# Reading the interface of a minibinder

The surface this binder covers is a stretch of β-strands, rich in aromatic and aliphatic side chains, with a few charged residues and a neighboring loop. It belongs to a copper amine oxidase N-terminal domain-containing protein from Bacillales.

Target sequence: MWLILSLALFFSPAVATTAEQVEIFDSDQQKVVATFDNTDALQAEAQQLLKSVSGRVLELNPSLDHVLIVKIPLTPPKKLVVPSAGIHFDIAEMFVIMPKQGSRPPWLILHTKQYETVVVEFSGSVKKLREQVHLP

Starting design, a 72-residue minibinder: DRNRRWLESLIPIQIALTGVPKEEVKKYIKEQKEKGEKDIEKLLKLALEFIKKEGKKNKRKIEESREEILKN

Predicted structure:
């Protein structure tokens, strides 16, 4: 009962000893379809994508239908500063949103150390990330 | 487990993306529990579907309001 009804539970601290793994969630299947160790190579790639953040997503209610979501914890958390977009946060976790179809390029959902959600565009390629997590 | 943790993470994300008030989500979950749903994973999935439906409804209302303003 407490897990679902409490606002604090919706924003629960990330106290998961196995939370450092990289995971792929399929929104159509509503489940995790792959997991990987959070290697130095994946951390480096995540940091490159984060470095390429260009601004906030401006579209209203962007869809999570028909996507793969790659969750990459950042260990340690990384500071992201994009003054033109009013972004100045310590990022603990990134979710790379990869649409399965259509022309919408991949985008990012970021969680800060305080569990705030920041939704951003980035200019880097996900090709290397896809190769590292075995996505076509 | 892993899928439950993901569903728990997706709720605040969807609230942030849609702007659906989290008090409405809490009320909806409480109503589903009162109807007899005990499975936590199913409650989380129902909550995500509720947020998605309300988000689409709210977006449609904004678009309709914008169209009404342009007419007048």
């Amino acid at each position: 009962m407490w897990l679902i009804l409490s606002l604090a539970l919706f924003f629960s601290p990330a106290v998961a000893t196995t939370a450092e793994q990289v995971e792929i969630f399929d929104s159509d299947q509503q489940k995790v379809v792959a997991t990987f160790d959070n290697t130095d190579a994946l951390q480096a790639e995540a940091q490159q994508l984060l470095k390429s953040v260009s601004g906030r997503v401006l579209e209203l209610n962007p869809s999570l239908d028909h996507v793969l979501i790659v969750k990459i914890p950042l260990t340690p958390p990384k500071k992201l500063v994009v003054p033109s977009a009013g972004i100045h946060f310590d990022i603990a976790e990134m979710f790379v949103i990869m649409p399965k179809q259509g022309s919408r390029p991949p985008w990012l959902i970021l969680h800060t150390k305080q569990y705030e959600t920041v939704v951003v565009e980035f200019s880097g390629s996900v090709k290397k990330l896809r190769e590292q997590v075995h996505l076509p | 487990d892993r899928n439950r943790r993901w569903l728990e993470s997706l709720i605040p994300i969807q609230i942030a993306l849609t702007g659906v008030p989290k008090e409405e989500v809490k009320k909806y979950i409480k109503e589903q529990k009162e109807k007899g749903e005990k499975d936590i994973e199913k409650l989380l999935k129902l909550a995500l579907e509720f947020i998605k439906k309300e988000g689409k409804k709210n977006k449609r209302k904004i678009e309709e309001s914008r169209e009404e303003i342009l007419k007048n």

The binder lays helix 1 across the strands, while helix 3 meets the loop around target Leu60 and Asn61. Each candidate alters the binder and is compared with the best design so far. All structures and outcomes here come from computer modelling, and none has been measured.

## 1. What does N3Y do?

N3Y is predicted to be beneficial and is carried forward. In helix 1, Asn3 rests against target Lys31 and hydrogen-bonds to the backbone of target Val32. Tyrosine trades both contacts for one with target Phe25. Aromatic rings often pair well, though this contact alone does not establish the cause.

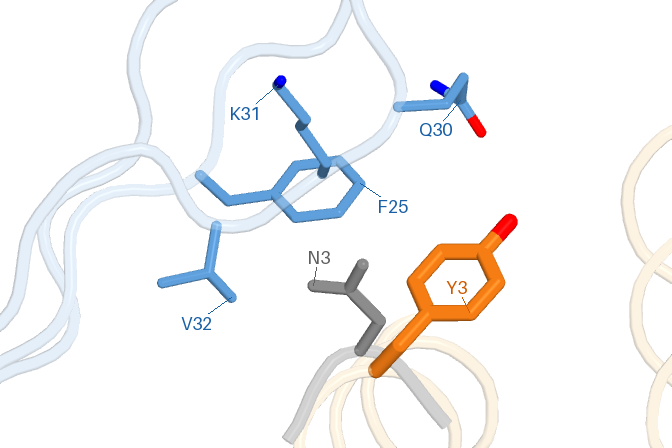
N3Y, with the old side chain in gray, the new one in orange, and target Phe25, Gln30, Lys31 and Val32 in blue. Throughout, dashed lines are the polar contacts of just the one model drawn; the description keeps to bonds found in a majority of the models.

## 2. How do R2M, I40E and L44I fare together?

This candidate is a far poorer predicted binder. Arg2 in helix 1 forms a salt bridge with target Glu23 and a hydrogen bond with target Gln21. Methionine preserves the packing but neither polar bond, and binder Tyr3 loses its contact with target Phe25. Positions 40 and 44 in helix 3 hardly meet the target, so R2M is the likeliest cause, although it is not isolated.

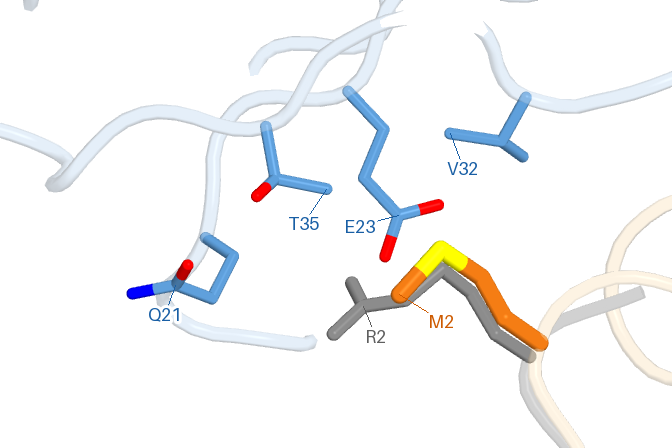
R2M beside target Gln21, Glu23, Val32 and Thr35.

## 3. What follows from K26E?

Predicted binding is essentially unchanged, and Lys26 stays. This helix 2 lysine only grazes target Leu3, and glutamate makes no lasting contact, which may be why reversing the charge matters little.

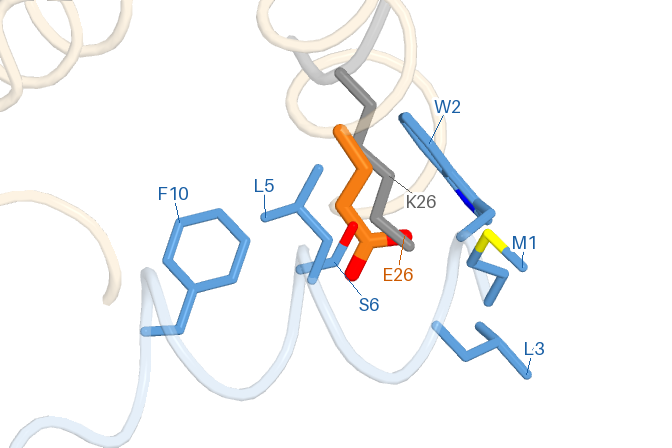
K26E with the target's N-terminal residues, including Trp2 and Leu3.

## 4. How does Y3H compare?

Y3H is predicted to be neutral, so tyrosine remains. Histidine gives up the packing against target Phe25 and just brushes target Gln30. The Phe25 contact therefore seems insufficient to explain tyrosine's earlier advantage.

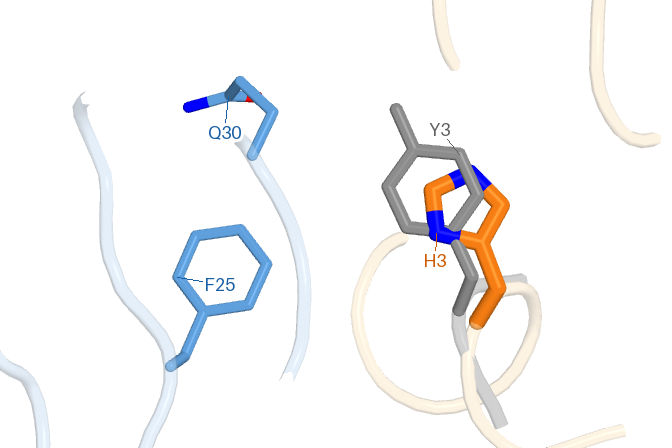
Y3H near target Phe25 and Gln30.

## 5. What happens with P12N, K22R and I40E?

Predicted binding is improved, and all three substitutions are carried forward. Position 12 in helix 1 lightly touches target Thr117 before and after, while positions 22 in helix 2 and 40 in helix 3 make no stable target contact. Binder Tyr3, Ile13 and Leu17 actually lose packing against target Phe25, His111 and Ile109, respectively.

The contacts do not explain the gain. Removing a proline may steady helix 1, but no single substitution can be credited.

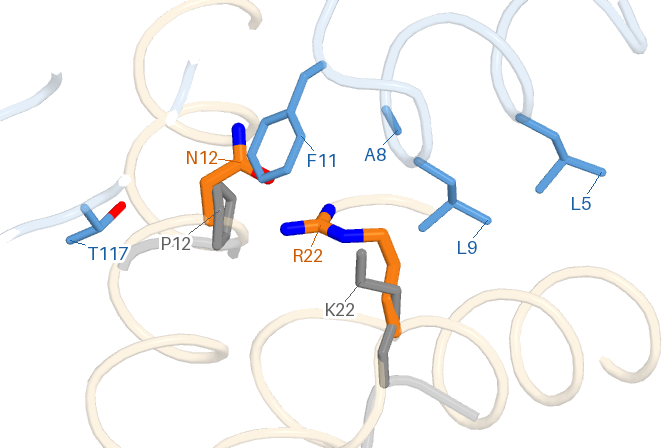
P12N and K22R with target Leu5, Ala8, Leu9, Phe11 and Thr117.

## 6. What is the effect of R2A?

The predicted effect is negative, and Arg2 stays. Alanine loses the bonds to target Gln21 and Glu23 and most of the packing on target Glu23, Val32 and Thr35. Binder Tyr3 gains contacts with target Phe25 and Gln30, apparently too little to compensate. The site seems to suit arginine's long reach and positive tip.

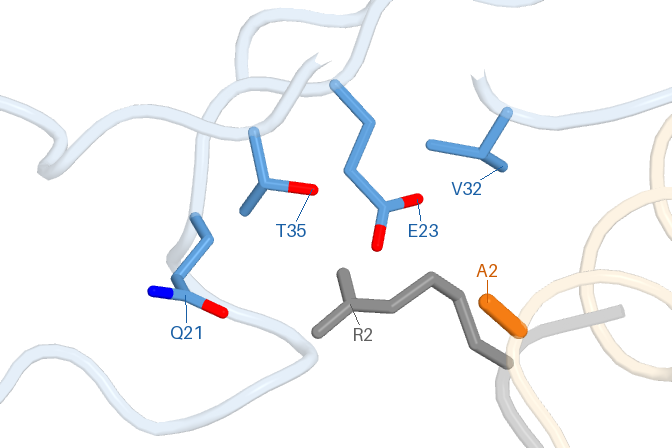
R2A facing target Gln21, Glu23, Val32 and Thr35.

## 7. How does W6F fare?

W6F is predicted to be strongly deleterious and is dropped. Trp6 in helix 1 sits among target Glu23, Phe25, Val32, Ile69, Lys71 and Phe95, donating a hydrogen bond to Glu23. Phenylalanine keeps those neighbors but cannot make the bond. The binder also shifts, gaining some contacts while its Arg2 loses target Val32. Tryptophan's larger ring and NH group probably help hold the helix in place.

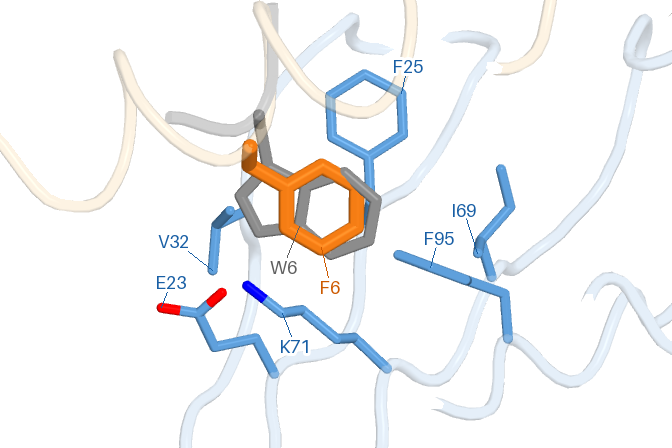
W6F among target Glu23, Phe25, Val32, Ile69, Lys71 and Phe95.

## 8. What comes of W6I, E40I and K59H?

Predicted binding is greatly reduced, and the binder cannot be placed reliably on the target. The candidate removes both the Trp6 ring and helix 3's Lys59, which lies against target Leu60 and hydrogen-bonds to its backbone. Given W6F, losing tryptophan is a plausible cause, though the other substitutions may contribute.

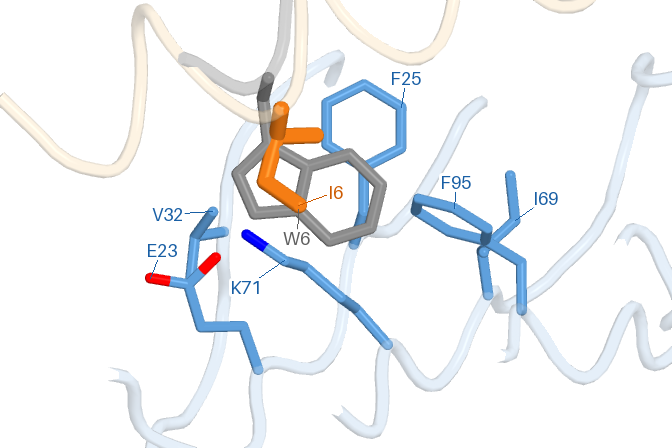
W6I with target residues including Glu23, Phe25 and Phe95.

## 9. What does K56E do?

K56E is predicted to be tolerated, with no clear gain, and is not kept. Either side chain at this helix 3 position only skims target Asn61. Binder Lys59 loses its hydrogen bond to the backbone of target Leu60, suggesting that this bond is dispensable.

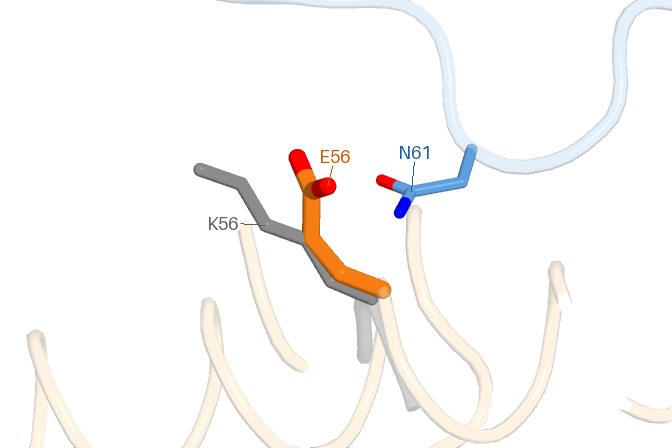
K56E next to target Asn61.

## 10. How do R2W, E8N and K59Q compare?

Together they make a poorer predicted binder and are set aside. The new tryptophan leans on target Lys31 and Val32, without arginine's bonds to target Gln21 and Glu23. Position 8 in helix 1 loses only a faint contact with target Ser12. Binder Gln59 and the Leu17 backbone hydrogen-bond to target Asn61, while binder positions 59 and 62 release target Leu60. Losing Arg2 could account for the result, as with R2A, but so might the rearranged loop contacts.

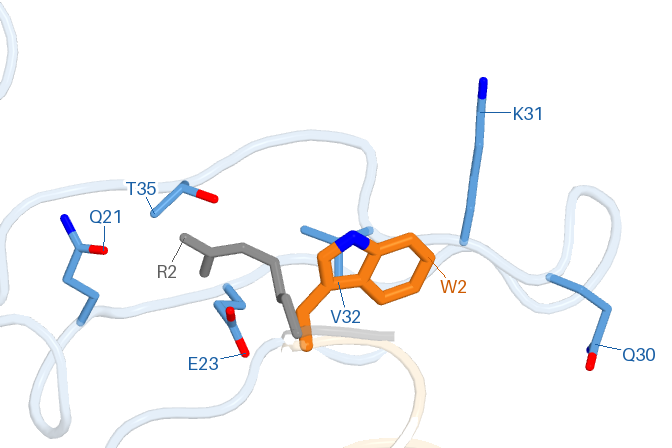
R2W with target residues including Gln21, Glu23, Lys31 and Val32.

## 11. What follows from T18S?

T18S leaves predicted binding about the same, and Thr18 remains. Both small hydroxyl side chains in helix 1 barely reach target Asn61, so threonine's methyl group appears unimportant. Binder Gln14 gains packing against target Leu64 without evident benefit.

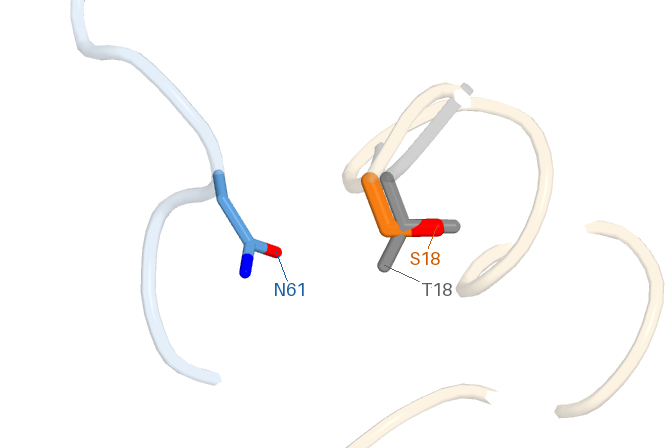
T18S beside target Asn61.

## 12. What happens with E8R, N12H and R22V?

The combination is predicted to be neutral and is not adopted. Binder Arg8 and Val22 have no persistent target contact, and His12 only brushes target His111, Tyr115 and Thr117. These positions probably accept varied chemistry because they are peripheral.

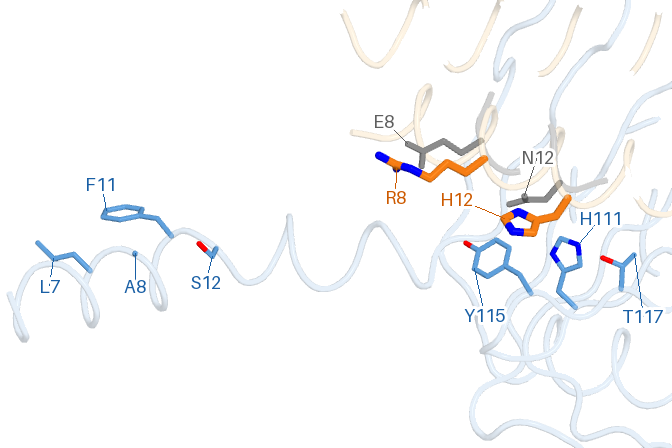
N12H and E8R with target residues including Ser12, His111, Tyr115 and Thr117.

## 13. What is the effect of Y3G, R5E and G55R?

The predicted effect is strongly negative, with no trustworthy bound arrangement. Arg5 in helix 1 had formed a salt bridge with target Glu23, which glutamate could repel, although target Lys71 is also close. Glycine at position 3 may loosen helix 1, and arginine at position 55 in helix 3 adds bulk near target Asn61. These possibilities cannot be separated.

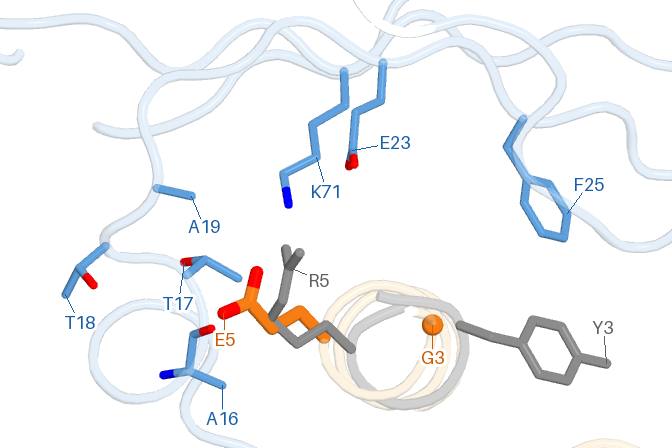
R5E and Y3G with target residues including Glu23, Phe25 and Lys71.

## 14. How do R2Y, L17R and K56G fare?

They are predicted to be severely damaging, and no dependable complex emerges. Leu17 in helix 1 had nestled among target Pro62, Leu64, Trp107 and Val119, a nonpolar patch where burying a charge should be costly. Losing Arg2 probably adds to the harm, and glycine may weaken helix 3.

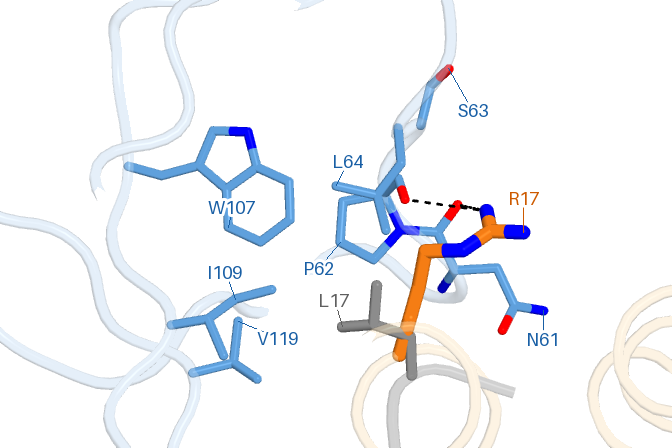
L17R with target residues including Pro62, Leu64, Trp107 and Val119.

## 15. What comes of Q14F, A16L and K33F?

This is a much poorer predicted binder, whose placement is uncertain. Beforehand, helix 1's Gln14 grazes target Asn61 and Leu64, Ala16 sits against target Thr117, and helix 2's Lys33 just reaches target Trp2. Bulky nonpolar replacements may crowd the interface, but there are no reliable new contacts to show which matters.

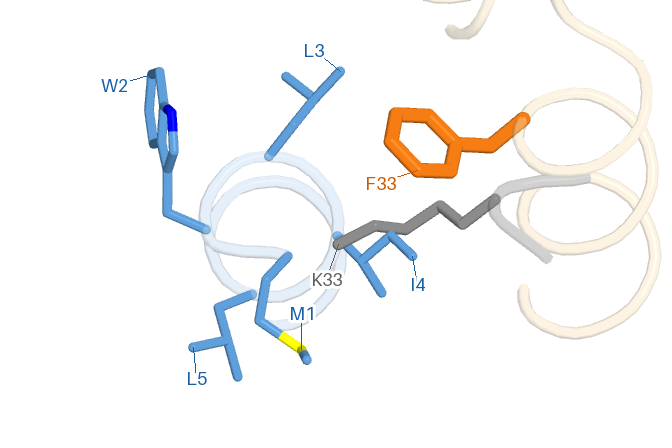
K33F with target Met1 through Leu5.

## 16. What does L17Y do?

L17Y sharply reduces predicted binding, so leucine stays. Tyrosine retains target Pro62, Leu64 and Val119, adds target Asn61 and hydrogen-bonds to the Pro62 backbone, yet loses target Trp107. Leucine's compact, nonpolar fit seems to be worth more here than an extra hydrogen bond.

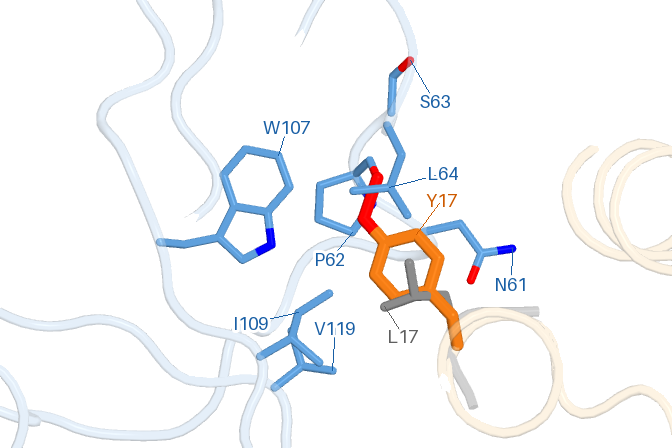
L17Y among target residues including Asn61, Pro62, Leu64 and Trp107.

## The final design and what the target wants

The best design overall is candidate 5, which carries N3Y, P12N, K22R and I40E. It is a better predicted binder than the start, with a confidently modelled interface.

Final sequence: DRYRRWLESLINIQIALTGVPREEVKKYIKEQKEKGEKDEEKLLKLALEFIKKEGKKNKRKIEESREEILKN

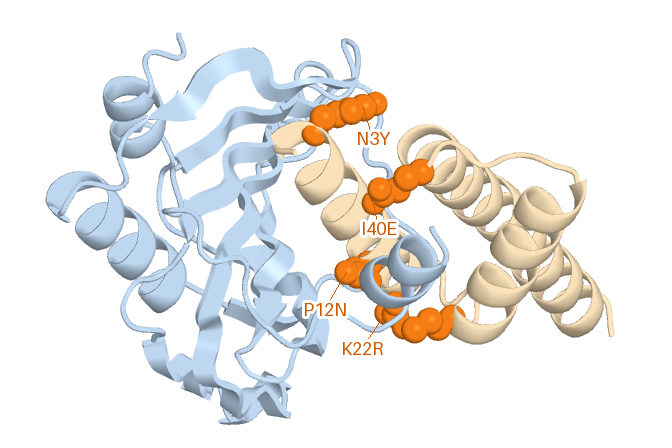
The final complex, with the target in pale blue, the binder in pale orange, and side chains that differ from the start as orange spheres.

The predictions favor an interface carried by binder helix 1. They prefer arginine at position 2 to reach target Gln21 and Glu23, tryptophan at position 6 to combine broad packing with a hydrogen bond to target Glu23, and leucine at position 17 for the nonpolar patch around target Trp107.

Binder Arg5 adds a salt bridge, while Ser9, Leu10, Ile13 and Ala16 cover the strands, and Lys59 and Ile62 meet target Leu60. None of these is tested alone. At binder position 3, tyrosine is favored over asparagine, and histidine does about as well.

Peripheral binder positions such as 8, 12, 18, 22, 26 and 56 tolerate some variation. The predictions argue against removing Arg2, shrinking Trp6, or making Leu17 bulkier or more polar, even when the replacement offers new contacts.